# Design review of a minibinder against a Geobacteraceae DUF2917 domain-containing protein

Target sequence: MVDGDNFATVHIARPSGYSGCAVRMTIQLDNDDFYWLACGEHISFRVPADKQIIVSQTTSHVADHVEIDTDKGEEFFFENDCNGFACWLQEVKEARFTKLLNRCGPEIKIGY

Starting binder sequence: NSLYENMLKLAEDDDDEGYEEKMKKFEKMMKAQKNYVTSLMGEGSGVSEEEIKEAAEEFIEMRNRFQRLVRRHRKKKK

Predicted complex (target, then binder):
């Protein structure tokens, strides 16, 4: 859990319409299992600011990870970008992330 | 490989003139590597699963370094 105002916010969207949607992606934070991400989901969660955080995905054929350096009030936007044989966590600009939400359900705020 | 290393050097310069152009080129290189990985899987090329995995890992490393450069630049301008 993050403390007070000293946090960054991470958004992950897994848009519907890709092959492989029968399989949930395990999302980890600093090697701890955090969430099972389904196709069509948009999640958001808070992480400590002023830290390096590792966001990982471990269910695809090739595991992927992203290292972020967080600042207070910063927002990160990721697409869970899948094809027929691999999924990646791709950081995207907010404008693209907003377009991806047309293929997602409502935001799921985890733990806040 | 040497193209990737040259782009890293360009992006790590301590001035921010041409930063947007340098990062556009880096992003284009990353996208090309991702597409290359996809082509190895989609064409039935006879490429081994290990070779495909190595190409994918190269993409992951490129993207992680790209993200670190973006964040370092953002922090330097603070």
């Amino acid at each position: 859990m993050v403390d007070g105002d000293n946090f960054a916010t991470v958004h992950i969207a897994r848009p519907s319409g890709y092959s492989g949607c029968a399989v949930r992606m395990t999302i980890q934070l600093d090697n701890d299992d955090f969430y099972w991400l389904a196709c069509g989901e948009h999640i958001s969660f808070r992480v400590p600011a002023d830290k390096q955080i590792i966001v990982s995905q471990t269910t695809s054929h090739v595991a992927d990870h992203v290292e972020i350096d967080t600042d207070k009030g910063e927002e990160f936007f990721f697409e869970n970008d899948c094809n027929g044989f691999a999924c990646w966590l791709q950081e995207v600009k907010e404008a693209r992330f907003t377009k991806l939400l047309n293929r997602c359900g409502p935001e799921i705020k985890i733990g806040y | 490989n040497s193209l990737y290393e040259n782009m890293l050097k360009l992006a790590e310069d301590d001035d921010d003139e041409g930063y947007e152009e340098k990062m556009k080129k880096f992003e284009k290189m990353m996208k090309a590597q991702k597409n290359y990985v996809t082509s190895l899987m989609g064409e039935g090329s006879g490429v081994s699963e290990e070779e495909i995995k190595e190409a994918a890992e190269e993409f992951i490393e490129m993207r992680n370094r790209f993200q670190r450069l973006v964040r370092r630049h953002r922090k330097k301008k603070k």

The site on the DUF2917 protein lay across several strands and their adjoining loops. It included acidic residues such as Asp64, Glu67, Asp69, Asp71, Glu74 and Glu91, and hydrophobic ones such as Val62, Phe76, Phe85 and Trp88. The binder was a helical protein of 78 residues, and each candidate was made from the working design, meaning the best design up to that point.

Every structure and outcome described here was computed, and none was confirmed by experiment.

## Asn64 to Phe

Changing Asn64 to Phe, in helix 3, left the binder weaker in predicted affinity. An aromatic ring replaced a small polar amide, but neither version could be placed reliably on the target, so no contact explained the loss.

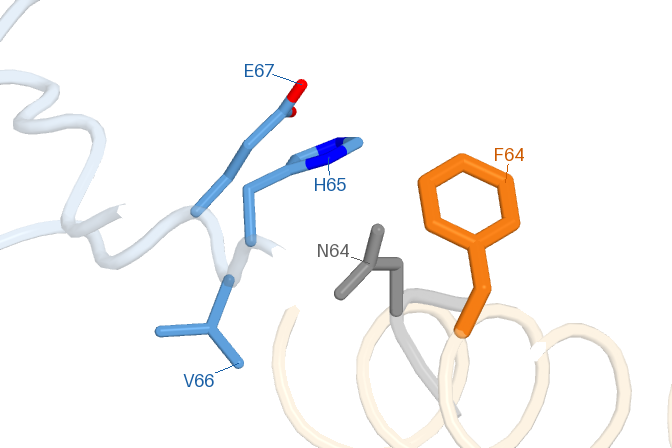
Binder Asn64 to Phe, with the old side chain in gray, the new one in orange, and target His65, Val66 and Glu67 in blue. Here and below, any dashes link polar atoms that lie close in one sampled model; the description keeps to bonds found in a majority of the models.

## Glu49 to Asp and Arg71 to Glu

With Glu49 to Asp and Arg71 to Glu, binding was expected to be looser than in the working design. These helix 3 substitutions shortened one acid and reversed a positive charge. Added negative charge may have suited the acidic site poorly, although there was no dependable model of the complex to check.

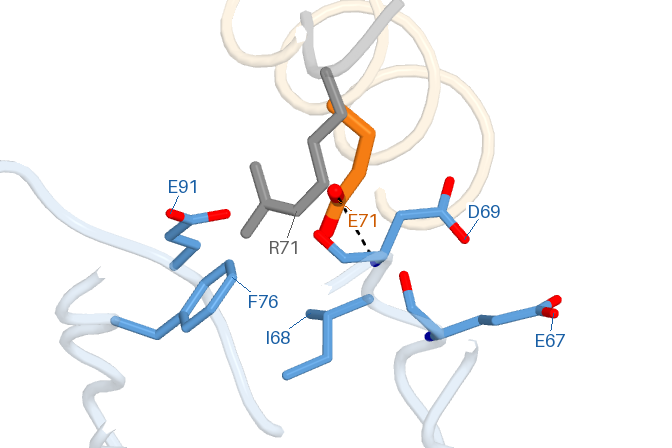
Binder Arg71 to Glu, with target Glu67, Asp69, Phe76 and Glu91.

## Lys53 to Arg and Phe59 to Leu

The candidate carrying Lys53 to Arg and Phe59 to Leu was predicted to bind less tightly than the working design. Helix 3 kept its charge and lost an aromatic ring. Its placement remained uncertain, leaving the cause unknown.

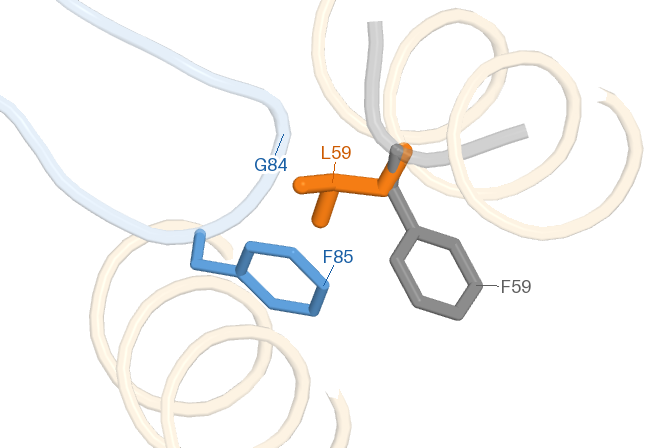
Binder Phe59 to Leu, with the old binder laid onto the new pose beside target Gly84 and Phe85.

## Arg63 to Asn and Asn64 to Pro

Modelled with Arg63 to Asn and Asn64 to Pro, the binder underperformed the working design. Proline tends to disrupt a helix, and helix 3 also lost a positive charge. Either could have mattered, but no reliable contacts emerged.

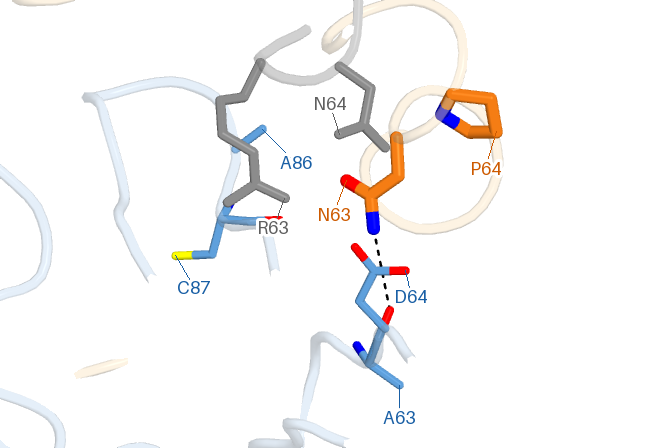
Binder Arg63 to Asn and Asn64 to Pro, with the old binder laid onto the new pose beside target Ala63, Asp64, Ala86 and Cys87.

## Ala56 to Gly

For Ala56 to Gly, predicted affinity stayed about level. The binder could now be placed, with Gly56 in helix 3 just grazing target Val62. Removing the methyl group brought no clear advantage, and the substitution was not kept.

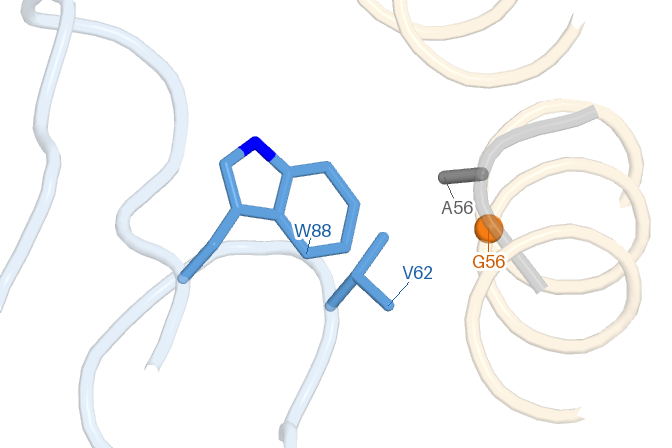
Binder Ala56 to Gly, with target Val62 and Trp88.

## Glu49 to Pro, Arg63 to Tyr, Asn64 to Tyr and Lys75 to Arg

Together, Glu49 to Pro, Arg63 to Tyr, Asn64 to Tyr and Lys75 to Arg gave a worse prediction than the working design. Helix 3 acquired a proline and adjacent bulky rings, but the complex was too uncertain to interpret and no substitution could be singled out. The starting sequence remained the working design.

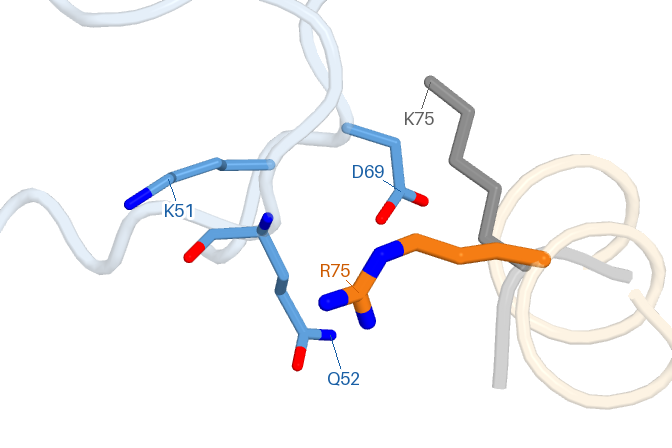
Binder Lys75 to Arg, with the old binder laid onto the new pose beside target Lys51, Gln52 and Asp69.

## Gln67 to Trp and Lys75 to Arg

Gln67 to Trp and Lys75 to Arg made a far stronger predicted binder, which became the working design. Helix 3, previously hard to place, now had a well-defined position. Binder Trp67 rested against target Glu91, while binder Arg75 formed salt bridges with target Asp71 and Glu74 and a hydrogen bond to the backbone of target Asp69.

Tryptophan offers a broad packing surface, and arginine's guanidinium group can engage several oxygens at once, which plausibly suited this acidic cluster. The gain belonged to the pair, however, and Arg75 had not been enough in the preceding combination.

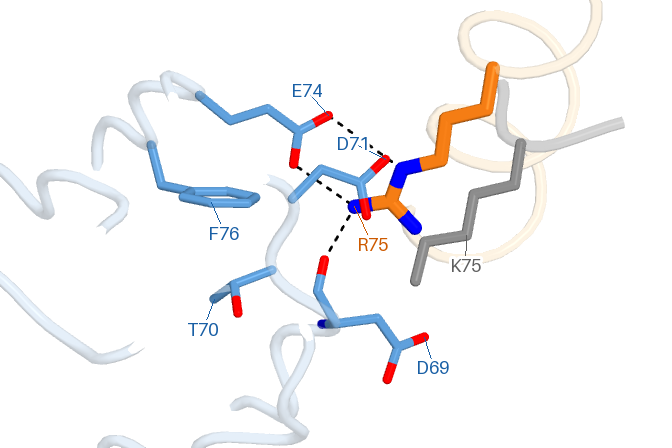
Binder Lys75 to Arg, with target Asp69, Asp71 and Glu74.

## Arg63 to Lys and Trp67 to Tyr

With Arg63 to Lys and Trp67 to Tyr, binding was expected to be far looser than in the working design. Binder Arg63 had formed a salt bridge with target Asp64 and hydrogen bonds to target Gln90 and the backbones of His65 and Leu89. Lysine kept the salt bridge and the Leu89 bond but lost the other hydrogen bonds. Binder Tyr67 lay against target Gln90 and Glu91, bonding to the latter's backbone.

The binder also shifted: its Val37 left target Trp88, and its Met41 moved from target Val62 and Ala86 to Asn83 and Gly84. Keeping the charge and an aromatic ring was evidently insufficient, though the share of each substitution was unresolved.

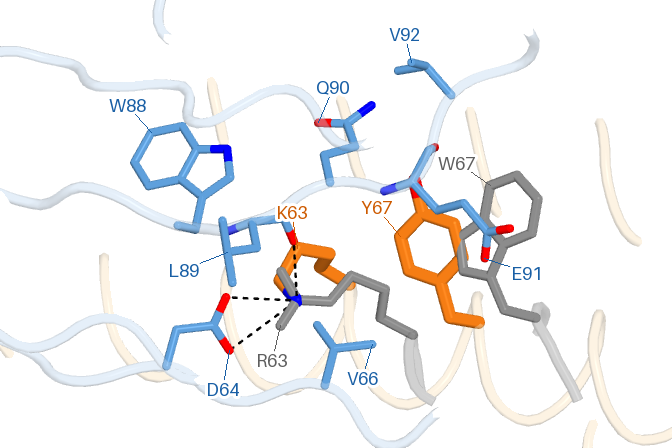
Binder Arg63 to Lys and Trp67 to Tyr, with target Asp64, Trp88, Leu89, Gln90 and Glu91.

## Phe59 to Tyr

The Phe59 to Tyr candidate was predicted to bind more tightly and became the working design. The ring, in helix 3, stayed against target Trp88, and the residue gained a hydrogen bond to target Gln90. The added hydroxyl probably helped by reaching a polar partner without sacrificing aromatic packing.

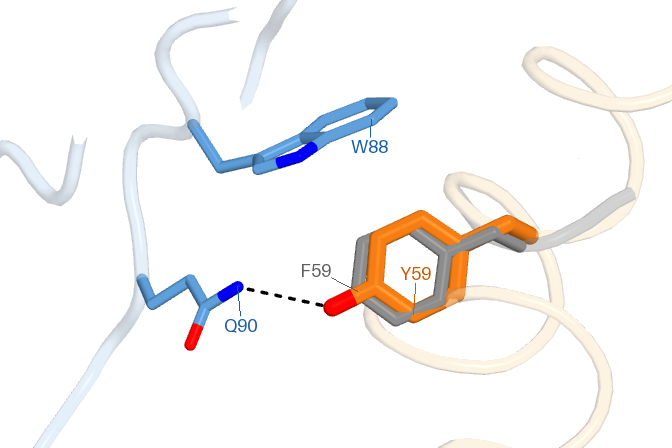
Binder Phe59 to Tyr, with target Trp88 and Gln90.

## Arg68 to Lys and Arg71 to Leu

Modelled with Arg68 to Lys and Arg71 to Leu, the binder fell far short of the working design and lost its defined placement. Binder Arg68 had formed a salt bridge with target Glu67. Binder Arg71 had paired with target Asp69 and Glu91, bonded to the Glu67 backbone and leaned on Phe76. Leucine cannot supply those polar interactions, which made it a likely cause, although the lysine may have contributed.

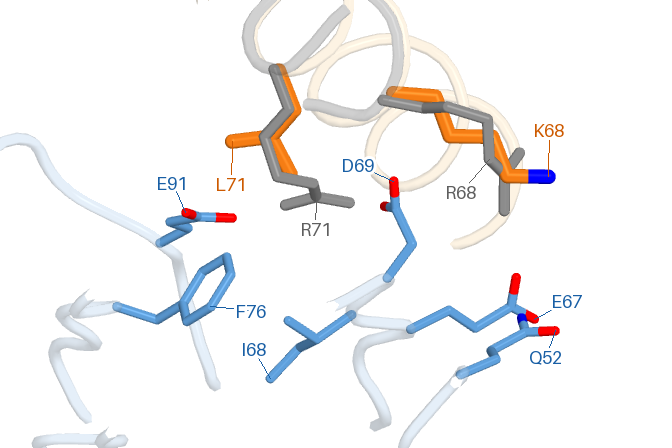
Binder Arg68 to Lys and Arg71 to Leu, laid onto the earlier design's pose beside target Glu67, Asp69, Phe76 and Glu91.

## Met7 to Phe and Val70 to Glu

For Met7 to Phe with Val70 to Glu, predicted affinity rose, and both were carried forward. Binder position 7, in helix 1, had no persistent target contact before or after. In helix 3, Val70 had none either, and Glu70 only brushed target Lys93. Charge attraction or an effect on the binder's fold was possible, but the contacts did not explain the gain.

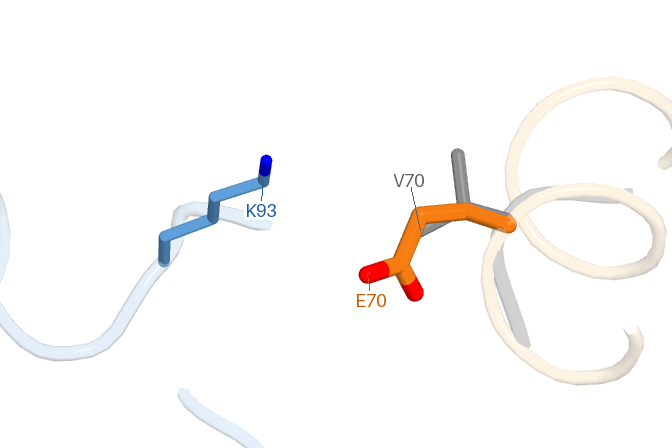
Binder Val70 to Glu, with target Lys93.

## Met41 to Leu

Met41 to Leu gave a prediction about equivalent to the working design and was not adopted on its own. In helix 2, leucine retained methionine's contacts with target Val62 and Phe85 but lost Ala86. This hydrophobic patch appeared to accept either side chain.

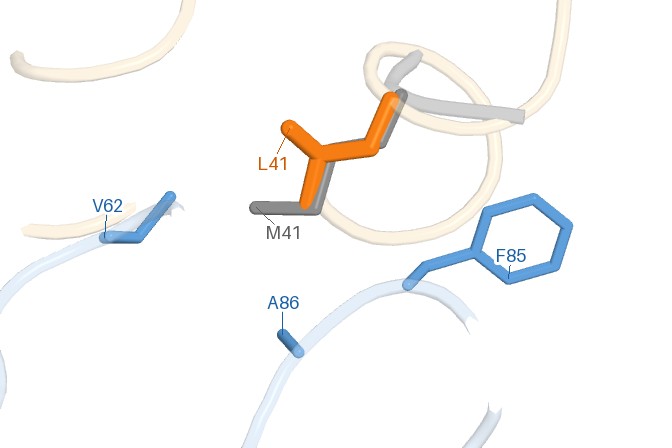
Binder Met41 to Leu, with target Val62, Phe85 and Ala86.

## Val37 to Ile, Met41 to Leu, Asn64 to Gln and Lys77 to Leu

Val37 to Ile, Met41 to Leu, Asn64 to Gln and Lys77 to Leu produced a stronger predicted binder, and all entered the working design. Binder Ile37 still met target Trp88, and Leu41 behaved as it had alone. Binder Gln64 preserved asparagine's packing and backbone hydrogen bond with target Glu67, while position 77 still had no lasting contact.

Elsewhere, binder Ile60 left target Asp64, and binder Arg71 and Arg75 lost salt bridges to target Asp69. The slightly larger Ile37 and Gln64 may have fitted better, but the contacts offered no clear explanation.

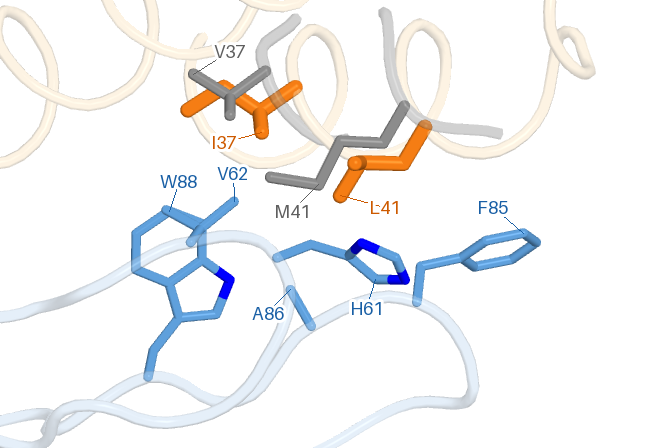
Binder Val37 to Ile and Met41 to Leu, with target Val62, Phe85, Ala86 and Trp88.

## Ile37 to Thr and Thr38 to Leu

With Ile37 to Thr and Thr38 to Leu, binding was expected to be looser than in the working design. Binder Thr37 still met target Trp88, though with a smaller, more polar side chain. Binder Thr38 had sat against target Phe85, whereas leucine only skimmed Asn83, Ala86 and Trp88.

Binder Leu41 also lost target Val62, and binder Ile60 lost target His65. Poorer packing probably outweighed a new hydrogen bond from binder Lys34 to target Gln90.

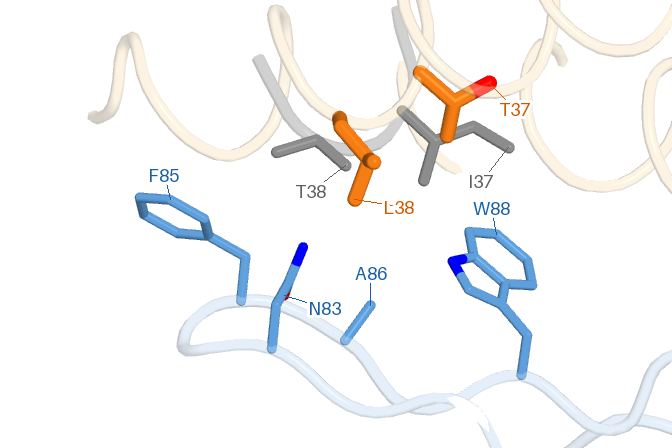
Binder Ile37 to Thr and Thr38 to Leu, with target Asn83, Phe85, Ala86 and Trp88.

## Glu57 to Asp

The Glu57 to Asp candidate was predicted to bind about as tightly as the working design and was set aside. Neither acid at this helix 3 position engaged the target consistently. Binder Lys34 again gained a hydrogen bond to target Gln90, without evident benefit.

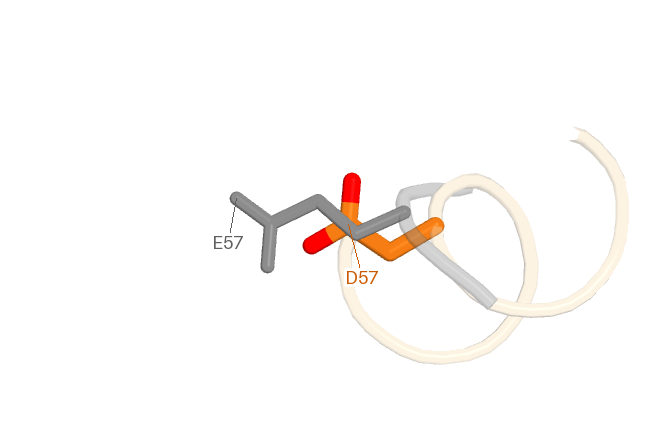
Binder Glu57 to Asp, with no target residue close enough to be drawn.

## Gly42 to Ala

Modelled with Gly42 to Ala, the binder performed like the working design, which was retained. Glycine in helix 2 had scarcely reached target Phe85, and alanine settled against it. The bond from binder Lys34 to target Gln90 also appeared, but these additions seemed to matter little.

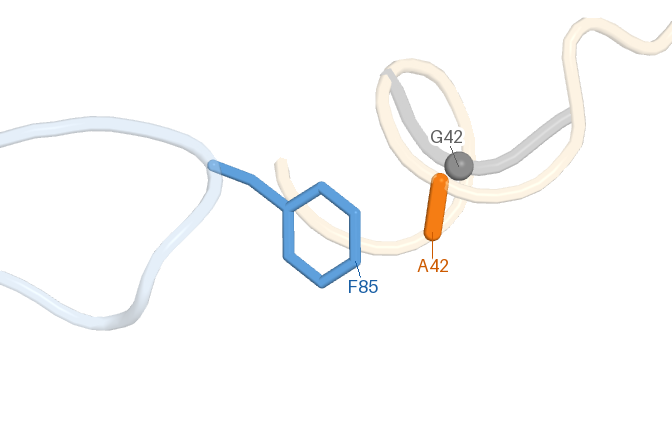
Binder Gly42 to Ala, with target Phe85.

## Ala56 to Gly, Tyr59 to Glu, Arg71 to Asn and Arg75 to Phe

For Ala56 to Gly, Tyr59 to Glu, Arg71 to Asn and Arg75 to Phe, predicted affinity fell sharply, and the binder could no longer be placed reliably. It gave up the tyrosine that met target Trp88 and Gln90, along with the arginines that paired with target Glu91, Asp71 and Glu74. Those losses, plus a new negative charge near an acidic surface, were likelier causes than Ala56 to Gly, which had been neutral in the starting sequence.

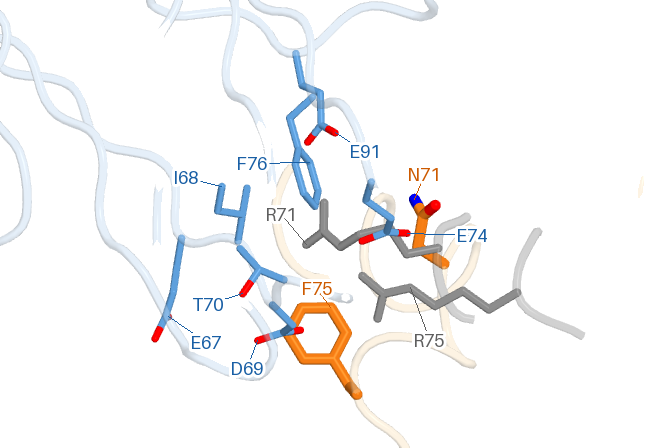
Binder Arg71 to Asn and Arg75 to Phe, laid onto the earlier design's pose beside target Asp69, Glu74, Phe76 and Glu91.

## Arg75 to Asn

Arg75 to Asn gave a far worse prediction than the working design. This substitution alone abolished the defined placement. Short, neutral asparagine presumably could not replace arginine's salt bridges to target Asp71 and Glu74 or reach the backbone of target Asp69.

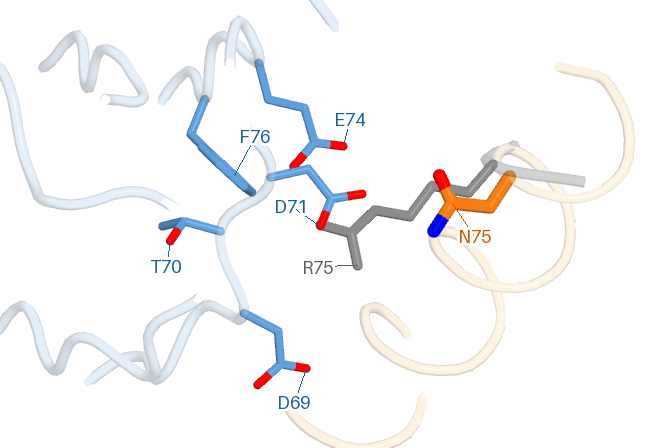
Binder Arg75 to Asn, laid onto the earlier design's pose beside target Asp69, Asp71 and Glu74.

## The final design

The best design carried Met7 to Phe, Val37 to Ile, Met41 to Leu, Phe59 to Tyr, Asn64 to Gln, Gln67 to Trp, Val70 to Glu, Lys75 to Arg and Lys77 to Leu. It was predicted to bind far better than the start, with a confidently modelled interface.

Final binder sequence: NSLYENFLKLAEDDDDEGYEEKMKKFEKMMKAQKNYITSLLGEGSGVSEEEIKEAAEEYIEMRQRFWRLERRHRRKLK

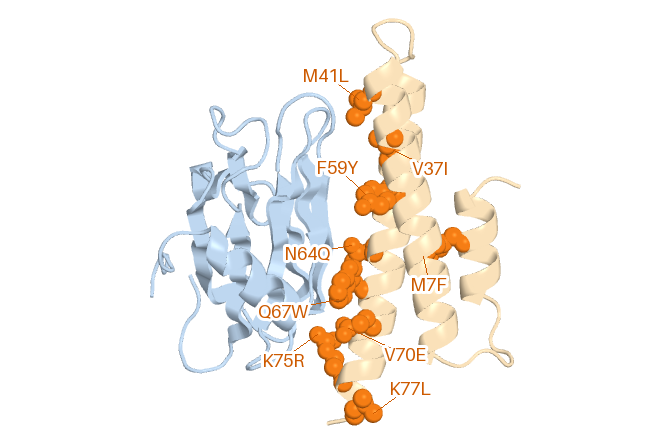
The whole final complex, with the target in pale blue, the binder in pale orange, and side chains that differ from the start as orange spheres.

## What this target wants from a binder

The predictions favored a helix presenting arginines to the target's acids and backbone. The clearest case was binder Arg75, facing target Asp71 and Glu74. Binder Arg63, Arg68 and Arg71 paired with target Asp64, Glu67 and Glu91 respectively, though they were only ever changed in combinations. Binder Arg74 also paired with target Glu74 but was never varied.

On the same helix, the predictions favored Tyr59, offering a ring to target Trp88 and a hydrogen bond to Gln90. Combined substitutions supported a broad tryptophan at binder position 67, against target Glu91, Val92 and Lys93, and an amide at position 64, beside target Glu67. On helix 2, they favored modestly sized packing residues: Ile37 against target Trp88, Thr38 against target Phe85, and leucine or methionine at position 41 against target Val62 and Phe85.

The predictions argued against replacing the tested interface arginines, placing proline or an aromatic ring at binder position 64, removing the ring at position 59, or combining Thr37 with Leu38. Most of these warnings came from grouped substitutions, so they were less certain for any one position than the case for keeping Arg75.